# Reshaping a nanobody against a LytTr DNA-binding domain

Target, a LytTr DNA-binding domain from Eubacteriales: MKDEKYIPVICGKEAAKVKVSDVVMVMKDKRKLRIVTDKKEYDYYERMERVEPFLDSRFFCCLKGCYINMEKVVSMTDQMIYFDNGFKFGLGRQNFIRARQRYKLYLKKTEINEKKACNCKQNSI

Starting nanobody: EVQLLESGGGLVQAGDSLRLSCAASGRIFISGSMGWFRQAPGKEREFVAAIRLGTDTTYYADSVKGRFTISRDNAKNTVYLQMNSLKPEDTAIYYCAADSLLRFDEPMKEKDADYWGQGTQVTVSS

A model of the two together, with the target as the first chain:
């Protein structure tokens, strides 16, 4: 069963449920929290701590006040993170090295889990 | 691919107003920045104004603050530059630019622009 979690967002007169699987990035920009999705961006007053419990293992804190959804990343090169919605996000050199190492681990764990699922069928004999 | 089409340039007198439009084709931008740069004869291209498409945060060069207003219309994927109280010093080719860069609260930089329009001439006579 897929994990269909939602982030509650209250922006002035708007109230919405934001599907976590649609989230590309969450950023703290001064006093405002920005949630970037495939369809729109939400920009409202909120603390990151209020949203962090809704962010699962797909999310990575690539710098203070910024989470990226690794499932939405298509590549990382030249200090730039490229997302599947056509947008990009730049990091300083040290943060980029750390983010790319984390992304490589994310990709390898996805591969290992697929092999474990296959081996589970074999091991049940 | 994204293409940017400017319109609205022309010849006006000092003190007049003019509105430039920049329509983006190829996709609707939900984030990133669009903005305007200008190049007067014999000078380097300089920043004029920018808007962040996700937040509508605006930025202006000091030389145009209070006279120029950048805005957008999401339904038409179009950015506008309202230019009031025009001066002969505003005479230039105005270029629309856009990027796909998600970043913190910073104005658009020329080096980061992924897309450029062809430019539209604005001439302000005395």
């Amino acid at each position: 069963m897929k994990d269909e979690k939602y982030i509650p967002v209250i922006c002035g007169k708007e109230a919405a449920k934001v599907k976590v699987s649609d989230v590309v990035m969450v950023m703290k920009d001064k006093r405002k929290l920005r949630i970037v999705t495939d369809k729109k961006e939400y920009d409202y007053y909120e603390r990151m701590e209020r949203v962090e419990p809704f962010l699962d293992s797909r999310f990575f804190c690539c710098l203070k006040g910024c989470y990226i959804n690794m499932e939405k990343v298509v590549s990382m090169t030249d200090q730039m993170i490229y997302f599947d919605n056509g947008f990009k996000f730049g990091l300083g050199r040290q943060n980029f090295i750390r983010a790319r190492q984390r992304y490589k681990l994310y990709l390898k764990k996805t591969e290992i889990n697929e092999k474990k699922a296959c081996n589970c069928k074999q091991n049940s004999i | 691919e994204v293409q940017l089409l400017e319109s609205g340039g022309g010849l006006v007198q000092a003190g007049d107003s003019l509105r430039l439009s920049c329509a983006a084709s190829g996709r609707i931008f939900i984030s990133g920045s669009m903005g305007w740069f200008r190049q007067a004869p014999g000078k380097e291209r300089e920043f004029v104004a920018a808007i962040r498409l996700g937040t509508d945060t605006t930025y202006y060069a000091d030389s145009v603050k209070g006279r120029f207003t950048i805005s957008r219309d999401n339904a038409k994927n179009t950015v506008y530059l309202q230019m009031n109280s025009l001066k002969p010093e505003d005479t230039a080719i105005y270029y629309c630019a856009a990027d796909s860069l998600l970043r913190f609260d910073e104005p658009m930089k020329e080096k980061d622009a992924d897309y450029w329009g062809q430019g539209t001439q604005v001439t302000v006579s005395s």

The site lies mostly on target strands, where a hydrophobic patch including Met27, Val36, Phe87 and Phe89 is bordered by charged residues. The nanobody's CDR3 covers the patch with Leu101, Leu102 and Phe104 and pairs its backbone with that of target Lys88. CDR1 meets target Phe87, while CDR2 lies near target Arg34 and Asp43.

Numbering is sequential along each chain, not by an antibody scheme, and all swaps are in the nanobody. The structures here are computed, so every effect on binding is a prediction, not a measurement.

## CDR1 and CDR2 at the rim

The Phe29Ser/Arg52Leu mutant ranks far worse than the start. It removes a positive charge near target Arg34, yet the nanobody can no longer be placed reliably. Binder Phe29 has no consistent target contact, so any role it plays may lie in supporting CDR1.

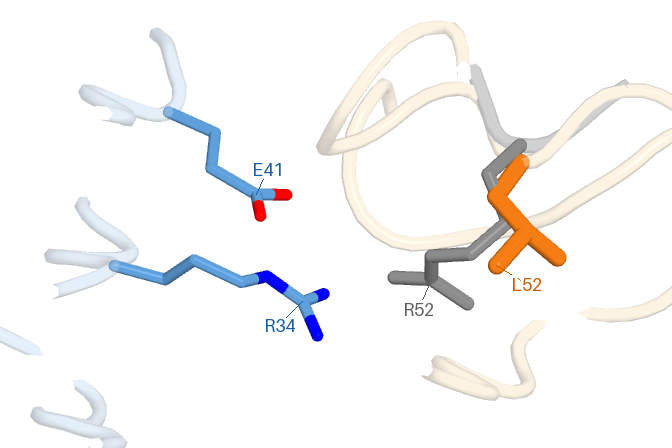
Arg52Leu overlaid on the earlier pose, with the old side chain gray, the new one orange, and target Arg34 and Glu41 blue. In every panel, a dashed line is a polar contact in that particular model; the description keeps to bonds found in a majority of the models.

Gly32Ala/Thr55Asn/Ala113Val ranks better and becomes the current lead. Ala32 rests against target Phe87, which glycine only grazes. Where Thr55 simply leans on target Asp43, asparagine hydrogen-bonds to it and lies against target Glu41, while Gly54 gains a backbone bond to that glutamate. These gains may outweigh the contacts lost by binder Ile30 and Ser31. Position 113 stays off the interface.

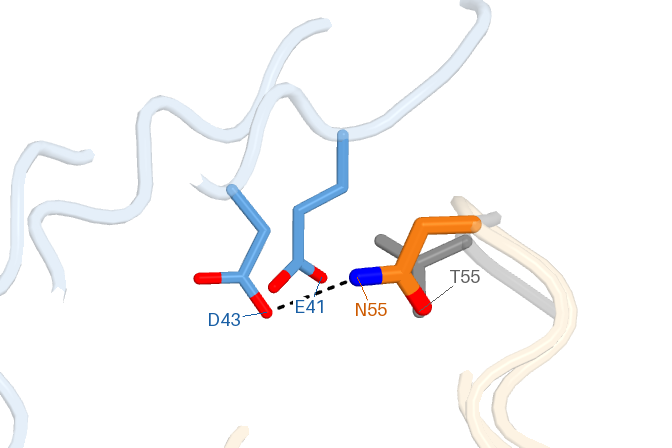
Thr55Asn beside target Glu41 and Asp43, with the old binder overlaid on the new pose.

## CDR3 and its neighbors across the strands

Ser31Asn/Gly54Asn/Phe104Leu is predicted to be very harmful, and its binding mode is uncertain. In the current lead, Phe104 nestles among target Met27, Asp29, Leu63 and Phe89. Leucine may fill that space poorly, although replacing the flexible Gly54 could also disturb its backbone bond.

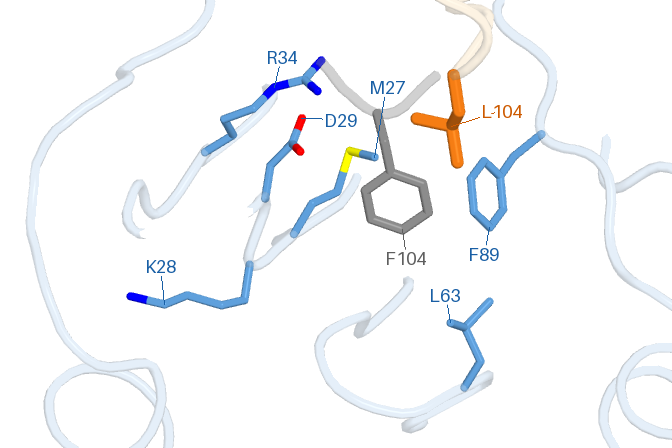
Phe104Leu on the earlier pose, among target Met27, Lys28, Asp29, Arg34, Leu63 and Phe89.

Arg52Thr/Ser100Gly/Asp114Asn also ranks far worse, with no dependable placement. The swaps remove the groups behind Arg52's salt bridges to target Glu41 and Asp43, Ser100's hydrogen bond to the target Gly86 backbone, and Asp114's salt bridge to target Lys88. Their separate costs are unknown.

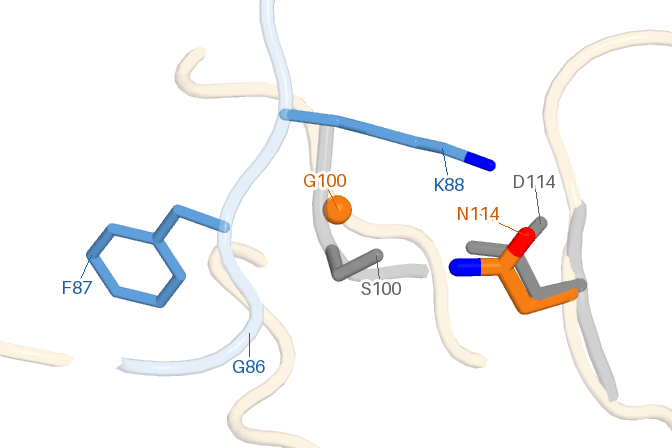
Ser100Gly/Asp114Asn on the earlier pose, near target Gly86, Phe87 and Lys88.

With Ile30Ala/Phe104His, the ranking falls sharply. His104 keeps contact with target Met27 and hydrogen-bonds to Asp29, but loses Leu63 and Phe89. Ala30 hardly reaches target Phe87, which isoleucine covers. The new polar bond apparently cannot repay the hydrophobic contact lost at these positions.

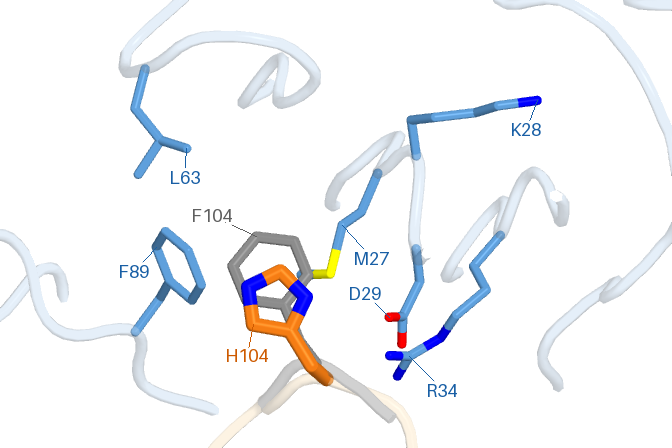
Phe104His with target Met27, Asp29, Leu63 and Phe89.

Gly54Glu/Leu101Ile ranks much worse and yields no trustworthy complex. Glu54 would bring a negative charge toward target Glu41. Isoleucine branches closer to the backbone than Leu101 and may fit less well against target Met80 and Lys88.

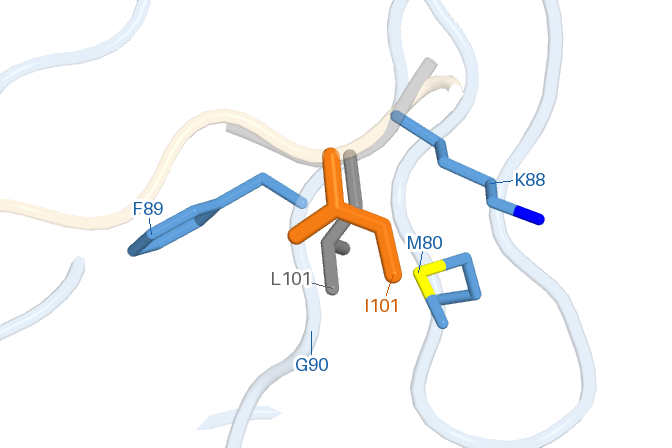
Leu101Ile on the earlier pose, beside target Met80, Lys88, Phe89 and Gly90.

The prediction for Ala32Asn/Arg103Tyr is strongly harmful. Asn32 only skims target Phe87, where alanine sits snugly, and binder Asn55 loses its hydrogen bond to target Asp43. Tyr103 retains the backbone bond to target Arg34. The contacts suggest trouble at position 32, without clearing the tyrosine.

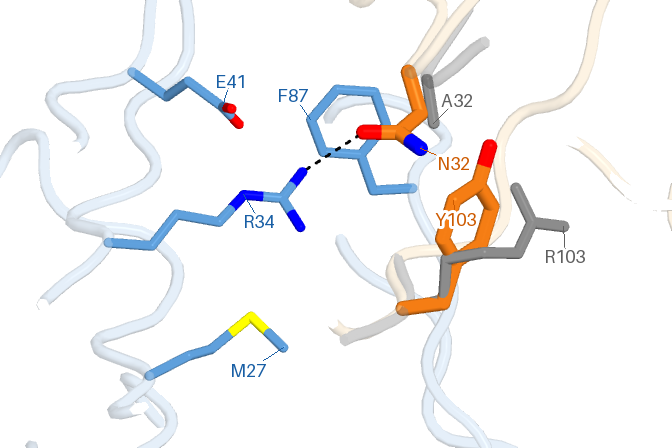
Ala32Asn/Arg103Tyr with target Met27, Arg34, Glu41 and Phe87.

## CDR2 at the acidic edge

Leu53Phe/Gly54Ser/Asn55Thr ranks far below the current lead, and its position on the target is unresolved. Leu53 has no regular target contact, but Thr55 gives up the amide that bonds to target Asp43. Every mutant replacing Gly54 so far fares badly, hinting that the loop needs glycine's flexibility, though other swaps always accompany it.

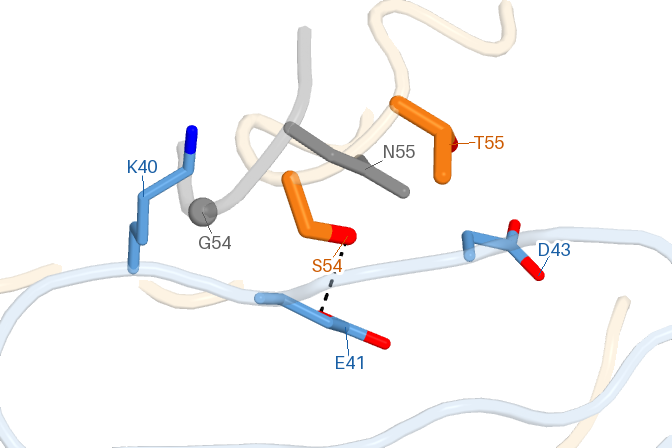
Gly54Ser/Asn55Thr near target Lys40, Glu41 and Asp43.

## The hydrophobic center

Ala32Lys/Leu102Lys/Asp114Asn is predicted to be very harmful, leaving no reliable docking. Ala32 and Leu102 both touch target Phe87, and Leu102 also meets target Val36. Lysines there would probably bury charge against a nonpolar surface, while Asn114 forfeits the salt bridge to target Lys88.

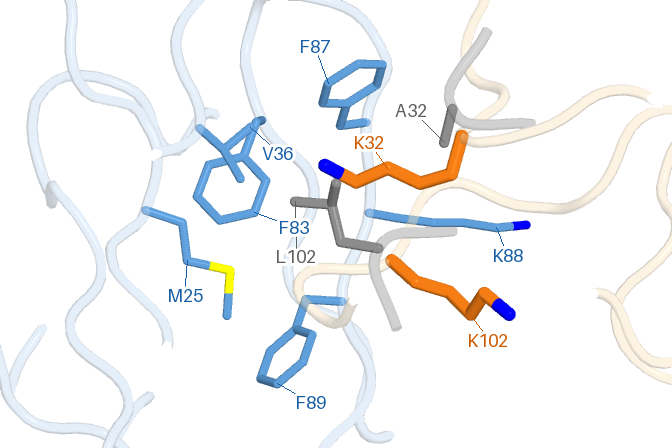
Ala32Lys/Leu102Lys on the earlier pose, facing target Met25, Val36, Phe83 and Phe87.

Ser100Ala/Leu102Phe/Arg103Tyr likewise ranks far worse, without a settled binding mode. Ser100 and Leu102 both form backbone hydrogen bonds with target Lys88. A bulky ring at 102 might push that pairing apart despite being hydrophobic, but the other swaps could contribute.

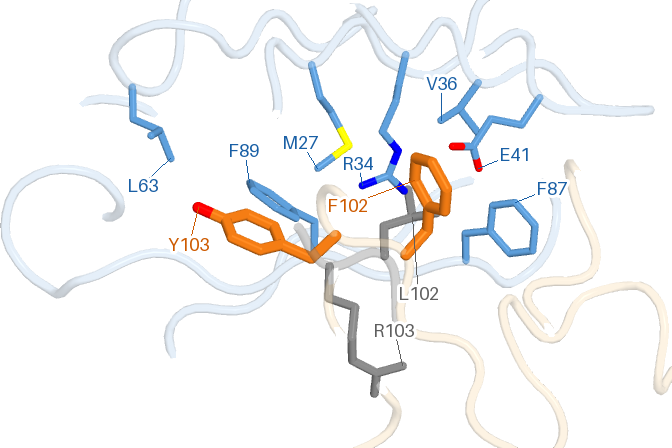
Leu102Phe/Arg103Tyr on the earlier pose, near target Arg34, Val36, Phe87 and Phe89.

For Arg52Trp/Leu101Trp/Phe104Pro, the ranking is again far worse and the placement doubtful. Proline removes the aromatic ring lying against target Leu63 and Phe89 and constrains CDR3. The tryptophans may crowd target Arg34 and Met80.

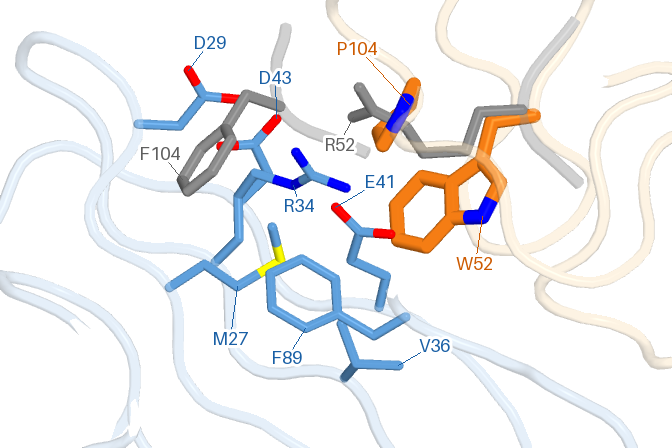
Arg52Trp/Phe104Pro on the earlier pose, with target Met27, Asp29, Arg34, Glu41, Asp43 and Phe89.

Ser31Asp/Ser100Pro/Leu102Ser is predicted to be strongly harmful, and no convincing complex emerges. Proline lacks a backbone NH and could disrupt the pairing with target Lys88. Ser102 is probably too small and polar to cover target Val36 and Phe87 as leucine does.

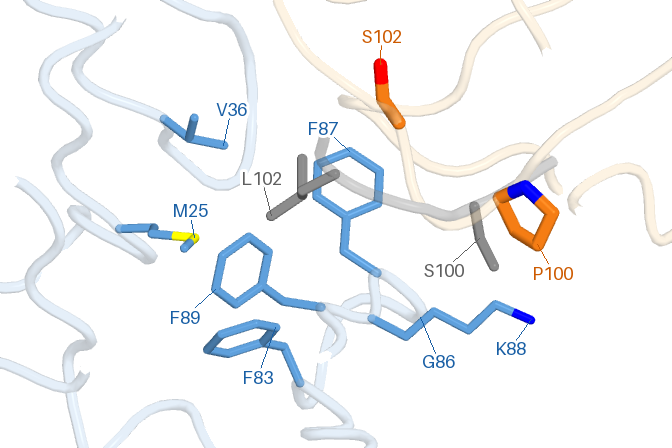
Ser100Pro/Leu102Ser on the earlier pose, near target Val36, Gly86, Phe87 and Lys88.

## Around target Phe87 and Lys88

Ile30Asn/Arg52Gln ranks better and takes over as the current lead. Asn30 keeps isoleucine's contact with target Phe87 and adds a hydrogen bond to the backbone of target Asn85. Gln52 hydrogen-bonds to target Arg34 instead of confronting it with a like charge.

Those changes plausibly offset losing Arg52's salt bridges and the hydrogen bonds from binder Gly54 and Asn55. Arginine is thus dispensable at 52 in this setting, despite the earlier results.

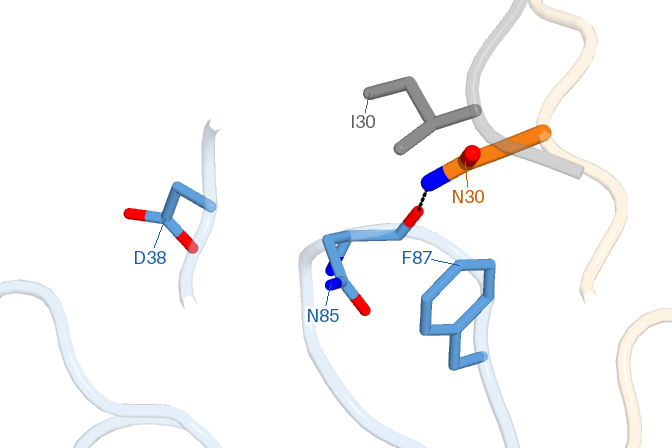
Ile30Asn with target Asp38, Asn85 and Phe87.

Ser31Leu/Ser100Asn is predicted to be helpful, and both swaps join the current lead. Leu31, like serine, only brushes target Phe87. Asn100 keeps the backbone pairing with target Lys88 but loses the contacts with target Gly86 and Phe87, while binder Asn55 gains a hydrogen bond to target Glu41. These contacts do not clearly explain the improvement.

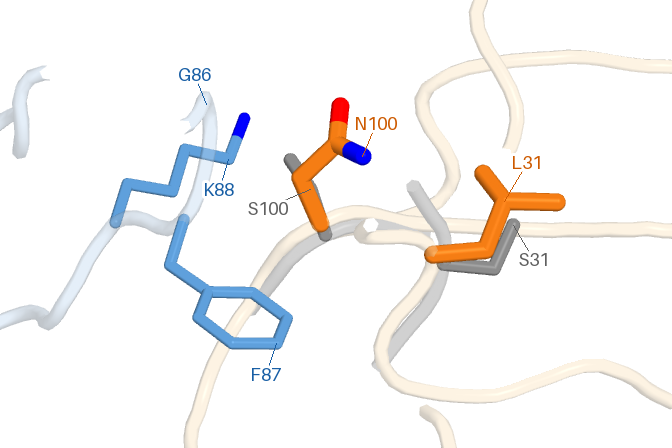
Ser31Leu/Ser100Asn beside target Gly86, Phe87 and Lys88.

Leu31Ile/Leu101Asn/Leu102Met ranks far worse. Ile31 remains peripheral and Met102 adds contact with target Phe83, but Asn101 loses leucine's hold on target Met80 and Phe89. Binder Asp105 also loses its bonds to target Asp29 and Lys30, and Asn55 its bond to target Glu41. Uncovering the hydrophobic surface under position 101 is a plausible cause, though no mutant isolates it.

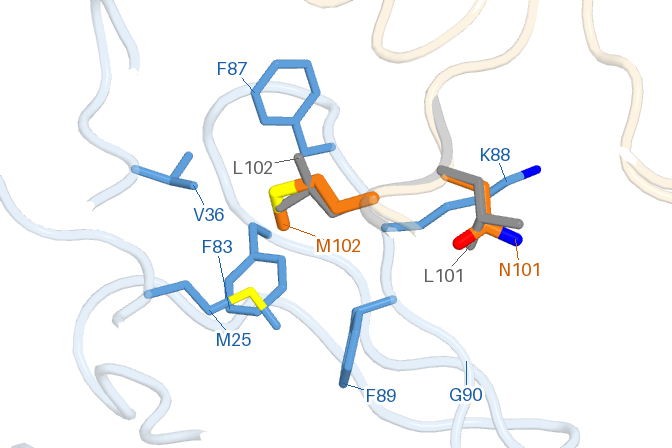
Leu101Asn/Leu102Met with target Met25, Val36, Phe83, Phe87, Lys88 and Phe89.

## The whole interface

The best design carries Ile30Asn/Ser31Leu/Gly32Ala/Arg52Gln/Thr55Asn/Ser100Asn/Ala113Val. It ranks far better than the start, and its interface is predicted with confidence.

Final nanobody: EVQLLESGGGLVQAGDSLRLSCAASGRIFNLASMGWFRQAPGKEREFVAAIQLGNDTTYYADSVKGRFTISRDNAKNTVYLQMNSLKPEDTAIYYCAADNLLRFDEPMKEKDVDYWGQGTQVTVSS

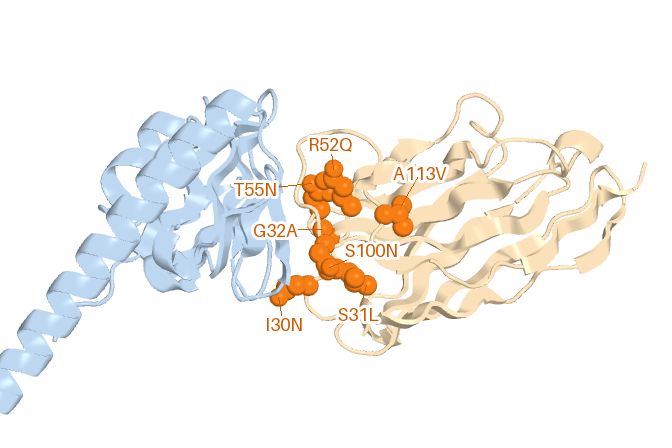
The final complex, with the target pale blue, the binder pale orange, and side chains that differ from the start as orange spheres.

Because the swaps come in groups, preferences at single positions are inferences. The predictions favor a hydrophobic CDR3 center: Leu101 against target Met80 and Phe89, Leu102 over Met25, Val36 and Phe87, and Phe104 against Met27, Leu63 and Phe89. Backbone bonds from binder positions 100 and 102 to target Lys88, and from 103 to target Arg34, align this segment. Binder Asp105 and Asp114 flank it with salt bridges to target Lys30 and Lys88.

At the rim, the predictions favor a small alanine at binder position 32 and neutral amides at 30, 52, 55 and 100. They disfavor mutants that replace Gly54, put a larger polar residue at 32, neutralize Asp114, or bring proline into the CDR3 contact segment. They also argue against polar or differently shaped side chains at 101, 102 and 104.